# A nanobody against a cis-CaaD-like tautomerase domain

The site on this tautomerase cis-CaaD-like domain-containing protein from Sordariomycetes poses a problem of mixed chemistry. A helix bearing threonines and lysines runs into a glycine-containing loop and a short strand, with a histidine-bearing loop alongside. A binder has to cover small nonpolar patches while accommodating charges and exposed backbone.

Target: MPLWTFGHSAGAFTAEEKKDLAQAITKLYADSGLPAFYVNVQFVPLAEDDLWYGGHPHPKFTMINIYHVARNVGTFPEEQQQAFLEKVDNVLTPRMTKKGMGWEYFIIEGPRQLWKIDGLVPPPTGSEMEKLWFKHNKPVISPESKL

Starting nanobody: QVQLVESGGGPVEAGGSLRLSCAASGRTFSILLMAWFRQAPGKEREFLSVLRWSVGYASIADSVKGRFTMSRDPAKITVYLQMNGLKPEDTAVYYCAAQTEYSRYPVDDPKAWGDWGQGTQVTVSS

A model of the two together, with the target as the first chain:
């Protein structure tokens, strides 16, 4: 997990645009060593009377919720936090500008110990097991170890 | 309401370059997007580019990508259209447009834009 949820105006994105966004978001995390299958992207279309901005219906807007568990950027020095936001902006600004779309995002980060995939506890960040999960792009069961 | 004044049009030889300017005034703090359109005689207005004012990022229409670029000067509240490799078919009136409220229309639809300049003529001779 990261999870990006796009709550957007009905018809805001074509299938090709969704694919492009999902792949760009996956690359953003995979380039820093996160297993690609950790990345989830969801598109949730909203009818005109289900999306409100400043007390008014919004004709072309996307609210983006970004959830982190695998890597909590909020614990890093401020400079590194801002560098991450710039990577997010590099994905979003070109695509939203081309469409004339308004957008807002924020990032919610949760405790890593409250996270499982297929019933497995994901390996620690930067561990050799995480590198195996990255390589295979799926959960890998640890070899049995003896004390 | 935003007032827009285009400038920098005129005659130019084929293969030449020209830079158009569009100065904005009035309630400029409300600007979300700026755009360039053009209209050749007897044709509909054609979308060329859109710029996100907050960050200055510009997207260029495929038909002119590689030849035209859009930019801004936030201090002068001005956008530019740099046109290179001009062809006789680029002859048109060039319009600047602003969006101060979100629109349900796509950016390439003139109906998406609430504020327009009066345009500047570009004439490309062969």
């Amino acid at each position: 997990m990261p999870l990006w949820t796009f709550g957007h105006s009905a018809g805001a994105f074509t299938a090709e645009e969704k694919k492009d966004l999902a792949q760009a978001i996956t690359k953003l995390y995979a380039d820093s060593g996160l297993p690609a299958f950790y990345v989830n992207v969801q598109f949730v279309p909203l009818a005109e009377d289900d999306l409100w901005y400043g007390g008014h219906p919004h004709p072309k807007f996307t609210m983006i919720n970004i959830y982190h568990v695998a890597r909590n950027v909020g614990t890093f020095p401020e400079e590194q936090q801002q560098a991450f936001l710039e990577k997010v902006d590099n994905v979003l600004t070109p695509r939203m500008t081309k469409k004339g779309m308004g957008w807002e995002y924020f990032i919610i980060e949760g405790p890593r110990q409250l996270w499982k995939i297929d019933g497995l506890v994901p390996p620690p960040t930067g561990s050799e097991m995480e590198k195996l999960w990255f390589k295979h792009n799926k959960p890998v069961i640890s070899p049995e170890s003896k004390l | 309401q935003v007032q827009l004044v285009e400038s920098g049009g005129g005659p130019v030889e084929a293969g030449g370059s020209l830079r158009l300017s569009c100065a904005a005034s009035g309630r400029t703090f409300s600007i979300l997007l700026m755009a360039w359109f053009r209209q050749a005689p007897g044709k509909e207005r054609e979308f060329l580019s859109v710029l996100r004012w907050s960050v200055g990022y510009a997207s260029i229409a495929d038909s002119v990508k590689g030849r035209f670029t859009m930019s801004r000067d936030p201090a002068k509240i001005t956008v530019y259209l740099q046109m290179n490799g001009l062809k006789p078919e680029d002859t048109a009136v060039y319009y600047c447009a602003a969006q101060t409220e979100y629109s349900r229309y796509p950016v390439d639809d003139p109906k998406a834009w609430g504020d327009w300049g009066q345009g500047t003529q570009v004439t490309v001779s062969s």

Numbering is sequential along each chain, with no antibody scheme applied. All structures and binding outcomes here are computed predictions, and none is measured.

At the start, the binder's CDR2 faces the target helix: V50 and R52 touch target T97, Y57 lies across target T93, P94 and T97, and S59 meets target K98. The binder's L33, in CDR1, rests on target G100, while CDR3 reaches toward the target's H58–K60 loop. Each variant is built on and compared with the current lead, initially this sequence. Mutations always refer to the binder.

## CDR2 and its neighbours around the helix

Binding under L33->A/R52->V is predicted to be severely impaired. The lead's L33 covers target G100, while its R52 lies against target T97 and W103 and hydrogen-bonds to the backbone of target M101. Both replacements are smaller, and valine cannot make that bond. No reliable bound structure emerges, and the pair alone cannot show which change matters.

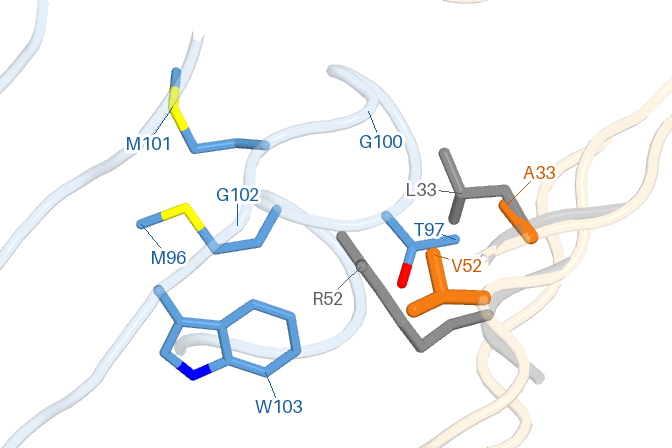
L33->A/R52->V laid onto the lead's pose near target T97, G100, M101 and W103, with old side chains gray, new ones orange and target residues blue. Throughout, dashed lines are the polar contacts of just the one model drawn; the description keeps to bonds found in a majority of the models.

Following R52->V alone, the nanobody is expected to bind far more weakly, again with no dependable pose. This mutation is therefore enough for a large loss. A short, branched hydrocarbon probably replaces neither arginine's reach toward target W103 nor its polar contact.

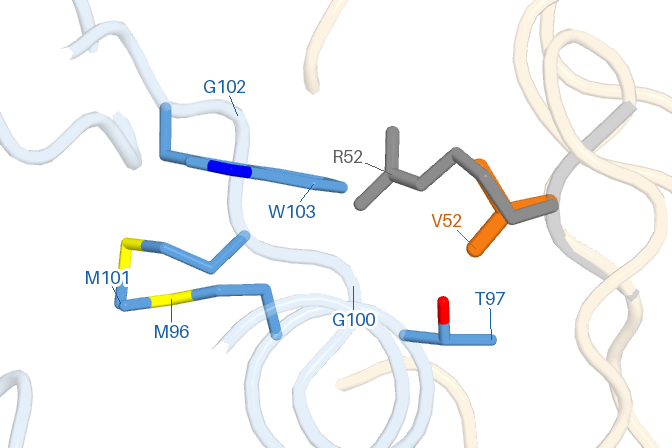
R52->V superimposed on the lead's pose, beside target T97, M101 and W103.

Y57->S/Y102->W registers as a large predicted regression from the current lead. Serine removes the ring that covers target T93, P94 and T97. In CDR3, tryptophan puts a larger ring where tyrosine fits against target H58 and G102. Either could disturb the fit, and the modelled complex is too uncertain to tell.

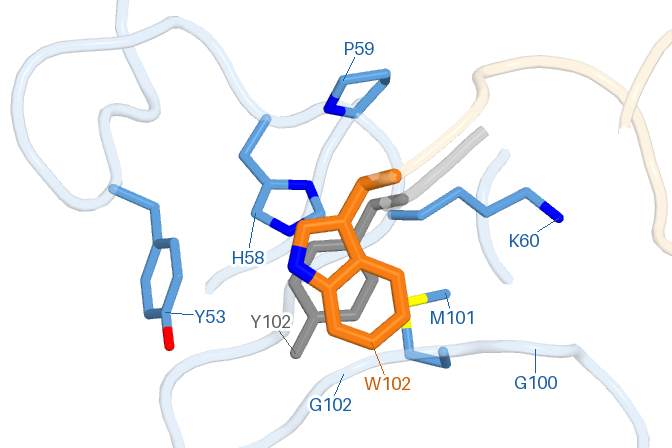
Y102->W with target H58, K60 and G102.

Once Y57->F/Y102->D is in the sequence, modelled affinity is lower. The binder's F57 keeps all the helix contacts of tyrosine. Its D102 still touches target H58 and adds a hydrogen bond to it, but no longer reaches target G102. This suggests that a new polar bond does not repay lost ring coverage, although the mutations are not separated.

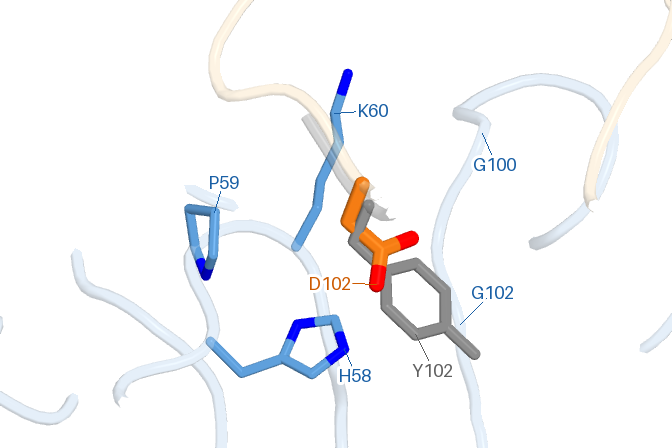
Y102->D with target H58, P59 and G102.

For R52->H/S59->R, the predicted binding outlook is strongly negative. Histidine is probably too short to reproduce arginine's bond to the target M101 backbone, and the new arginine brings positive charge near target K98. With no trustworthy pose, both explanations remain conjecture.

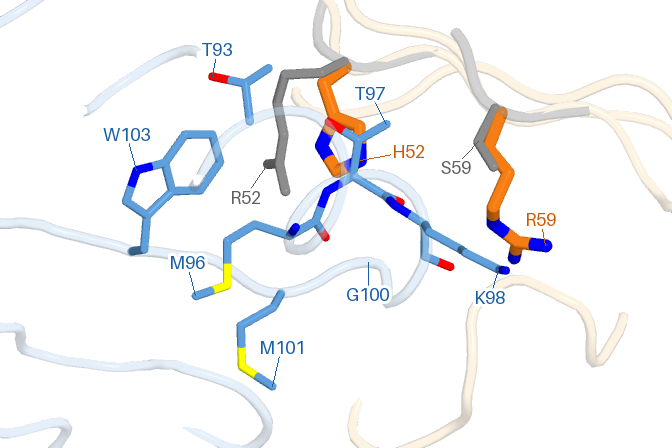
R52->H/S59->R placed on the lead's pose, near target T97, K98, M101 and W103.

## The lysines flanking the site

The computed verdict on Y105->G is reduced binding. This CDR3 position keeps its backbone hydrogen bond to target K60, and the binder's R104 even gains packing against target E48, so the contacts do not explain the decline. Glycine may leave the loop too flexible.

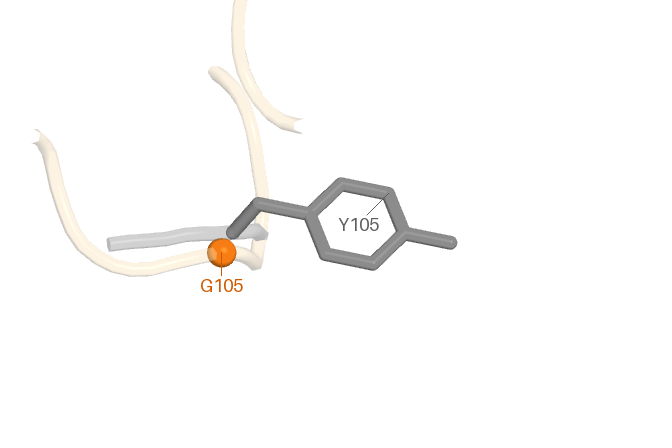
Y105->G, with no target residue near enough to be drawn.

Binding under S59->Y is predicted to be improved, and this variant becomes the current lead. Position 59 of the binder still meets target K98, now with a ring that can plausibly cover more of the lysine's hydrocarbon stem. Elsewhere, the binder's R52 gains a hydrogen bond to the backbone of target M96, and its Y102 extends onto target G100 and M101. Part of the benefit may come from a closer fit across the site.

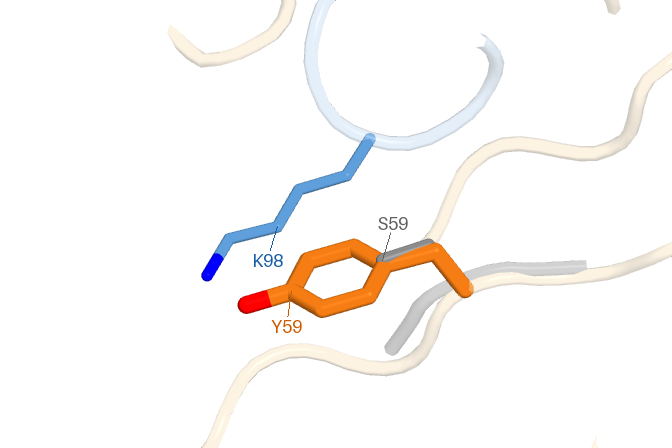
S59->Y beside target K98.

Following R104->E, the nanobody is expected to bind about as strongly as before, and the lead is unchanged. In CDR3, arginine forms a salt bridge with target E48 and rests on target P59. Glutamate only grazes target P59 and K60, and the binder's Y102 slips off target G100. Since charge reversal is tolerated, the salt bridge seems to contribute little, as is common for ion pairs exposed to water.

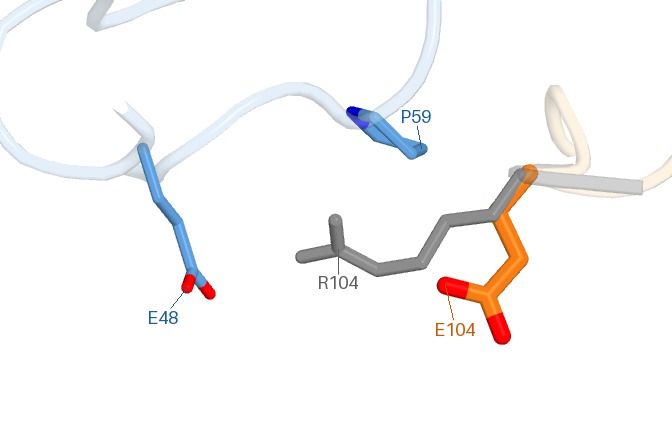
R104->E with target E48 and P59.

## The helix face and the glycine loop

R52->L comes out as a predicted regression from the current lead. Leucine preserves packing on target T97 and W103 but loses the hydrogen bonds to the backbone of target M96 and M101. As with valine, a purely nonpolar side chain appears poorly suited to a spot beside exposed backbone.

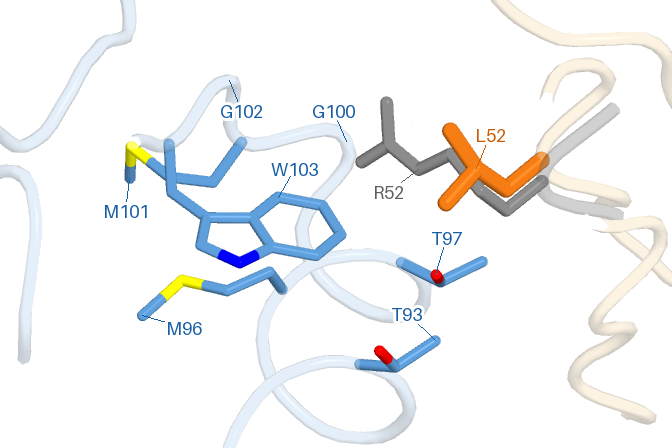
R52->L among target M96, T97, M101 and W103.

Once Y57->G is in the sequence, computed affinity is much lower. Tyrosine spans target T93, P94 and T97, whereas glycine scarcely reaches T97, and the binder's R104 also leaves target P59. This single mutation marks the side chain as important, probably because a flat ring buries the proline and threonine surfaces well.

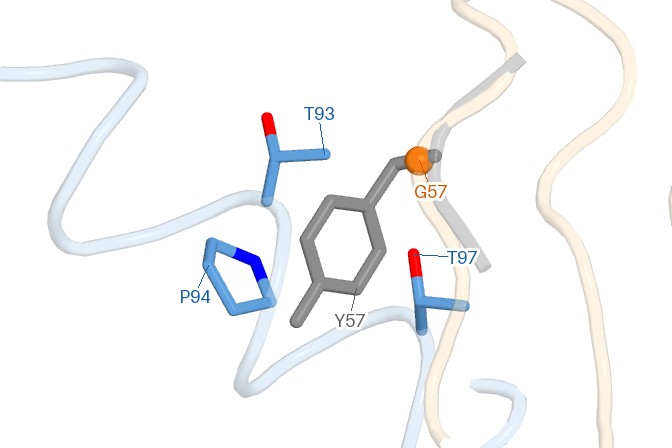
Y57->G facing target T93, P94 and T97.

The modelled outlook for Y102->N/S103->F is strongly negative. The binder's Y102 covers target H58, G100, M101 and G102, but asparagine touches only target K60. The binder's S103 has a backbone hydrogen bond to K60, which phenylalanine reduces to a glancing contact. The binder's R52 also loses its bond to target M96, and its R104 its packing on target P59. The pair seems to unseat CDR3, with each mutation's share unknown.

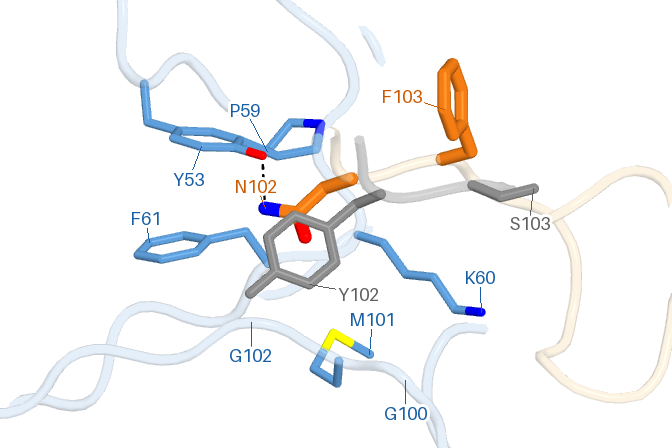
Y102->N/S103->F with target K60, G100, M101 and G102.

The predicted verdict on L33->F/R52->N is improved binding, and both mutations enter the lead. Phenylalanine stays on target G100, where the lack of a side chain may let a ring lie close to the backbone. Asparagine keeps contact with target T97 but gives up W103 and both backbone bonds, and the binder's Y102 loses target G100. The contacts do not account for the gain, and neither mutation can be credited alone. Arginine is evidently replaceable in this setting, perhaps because asparagine remains polar.

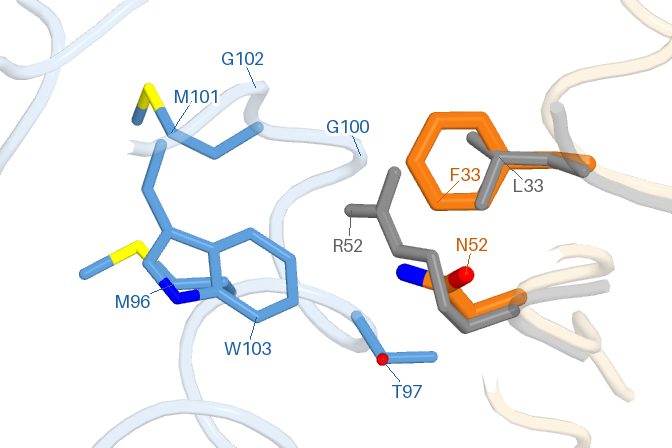
L33->F/R52->N near target T97, G100, M101 and W103.

## The aromatic positions and the CDR3 edge

Binding under Y59->T/Y102->I is predicted to be severely impaired, and no credible pose is found. The binder loses one ring against target K98 and another against target H58, M101 and G102. Short, branched side chains may be unable to cover these surfaces, though either change could dominate.

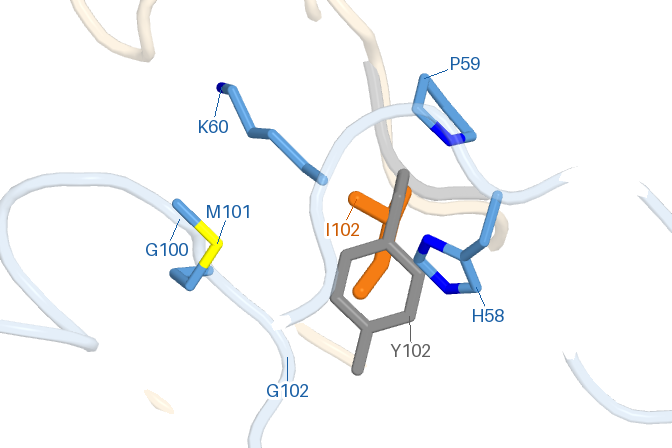
Y102->I with target H58, M101 and G102.

Following Y57->F/Y59->H, the nanobody is expected to bind about as well as before, so the lead keeps both tyrosines. Phenylalanine covers target T93, P94 and T97, and histidine still leans on target K98. Rings appear to matter more here than hydroxyl groups. This also points to Y102->D as the likelier liability in the earlier Y57->F/Y102->D variant.

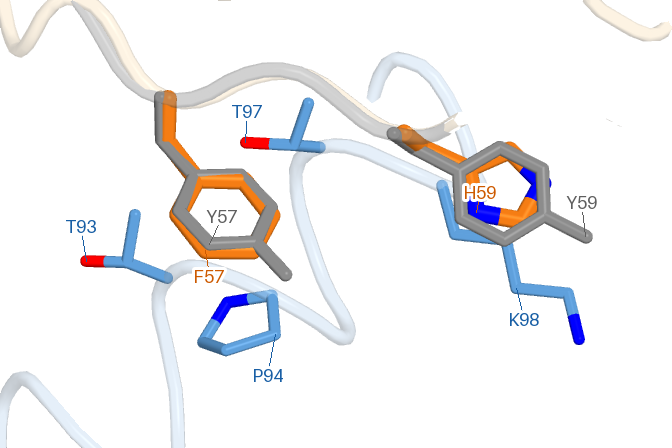
Y57->F/Y59->H along target T93, P94, T97 and K98.

R104->K/P106->D registers as a predicted improvement on the current lead and is carried forward. Lysine gives up the salt bridge to target E48 and only brushes target P59 and K60. Proline at binder position 106 lightly touches target K60, and aspartate lightly touches both K60 and K99. Meanwhile, the binder's N52 gains a hydrogen bond to target T97. That bond, or a negative charge near the lysines, may help, but the two mutations are not tested separately.

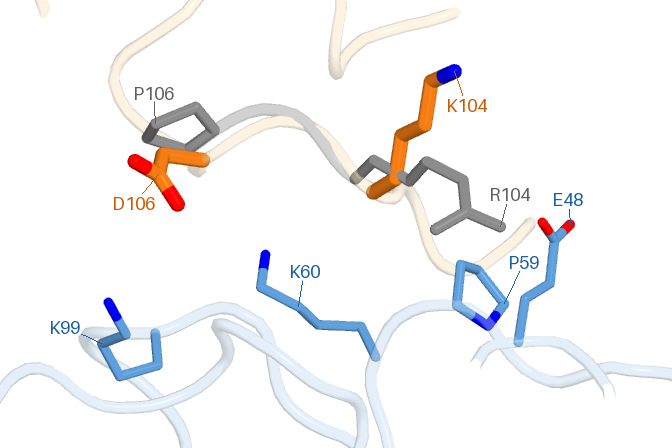
R104->K/P106->D with target E48, P59, K60 and K99.

Once Y57->D/Y102->R is in the sequence, modelled affinity is much lower. Aspartate touches target T93 and T97 and hydrogen-bonds to T97, but leaves P94 uncovered. Arginine retains only target H58. The binder's K104 gains packing on target P59, yet its N52 loses the bond to target T97, and its S103 and Y105 lose their backbone bonds to target K60. Replacing both rings with charges appears to loosen the whole interface.

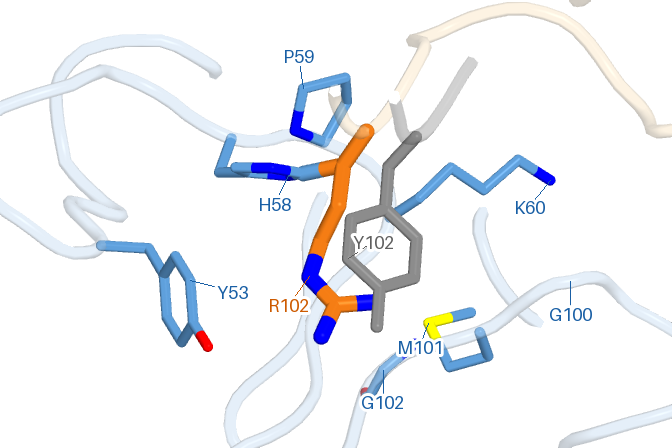
Y102->R with target H58, K60, M101 and G102.

## The assembled interface

The best design carries L33->F/R52->N/S59->Y/R104->K/P106->D. It has a confidently modelled interface and is predicted to bind far better than the starting nanobody.

Final sequence: QVQLVESGGGPVEAGGSLRLSCAASGRTFSILFMAWFRQAPGKEREFLSVLNWSVGYAYIADSVKGRFTMSRDPAKITVYLQMNGLKPEDTAVYYCAAQTEYSKYDVDDPKAWGDWGQGTQVTVSS

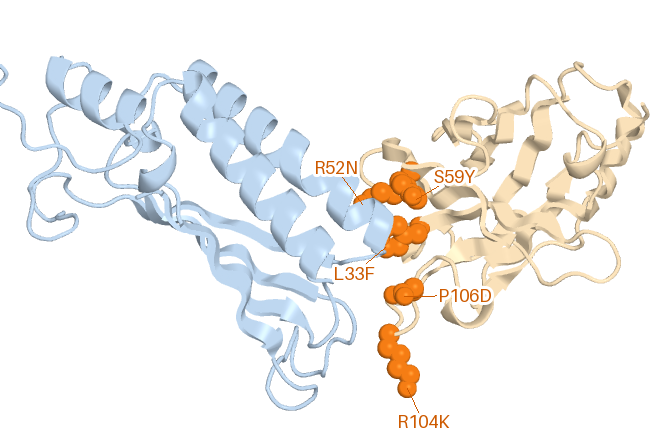
The whole final complex, with the target pale blue, the binder pale orange and side chains that differ from the start as orange spheres.

## What this target wants from a binder

The predictions favor aromatic coverage of the helix: tyrosine or phenylalanine at binder position 57 over target T93, P94 and T97, and a ring at binder position 59 against target K98. They also favor keeping the binder's Y102 against target H58, M101 and G102. Every variant replacing it fares worse, though always alongside another mutation.

Beside target T97, the predictions favor arginine at binder position 52 or, better, asparagine paired with phenylalanine at binder position 33 over target G100. In CDR3, they favor preserving the backbone bonds from S103 and Y105 to target K60, along with the binder's K104/D106 pair. The salt bridge to target E48 appears dispensable.

The changes to avoid, on these predictions, are valine or leucine at binder position 52, glycine at 57 or 105, and trading the rings at 57 and 102 for small or charged side chains, even when that adds a hydrogen bond.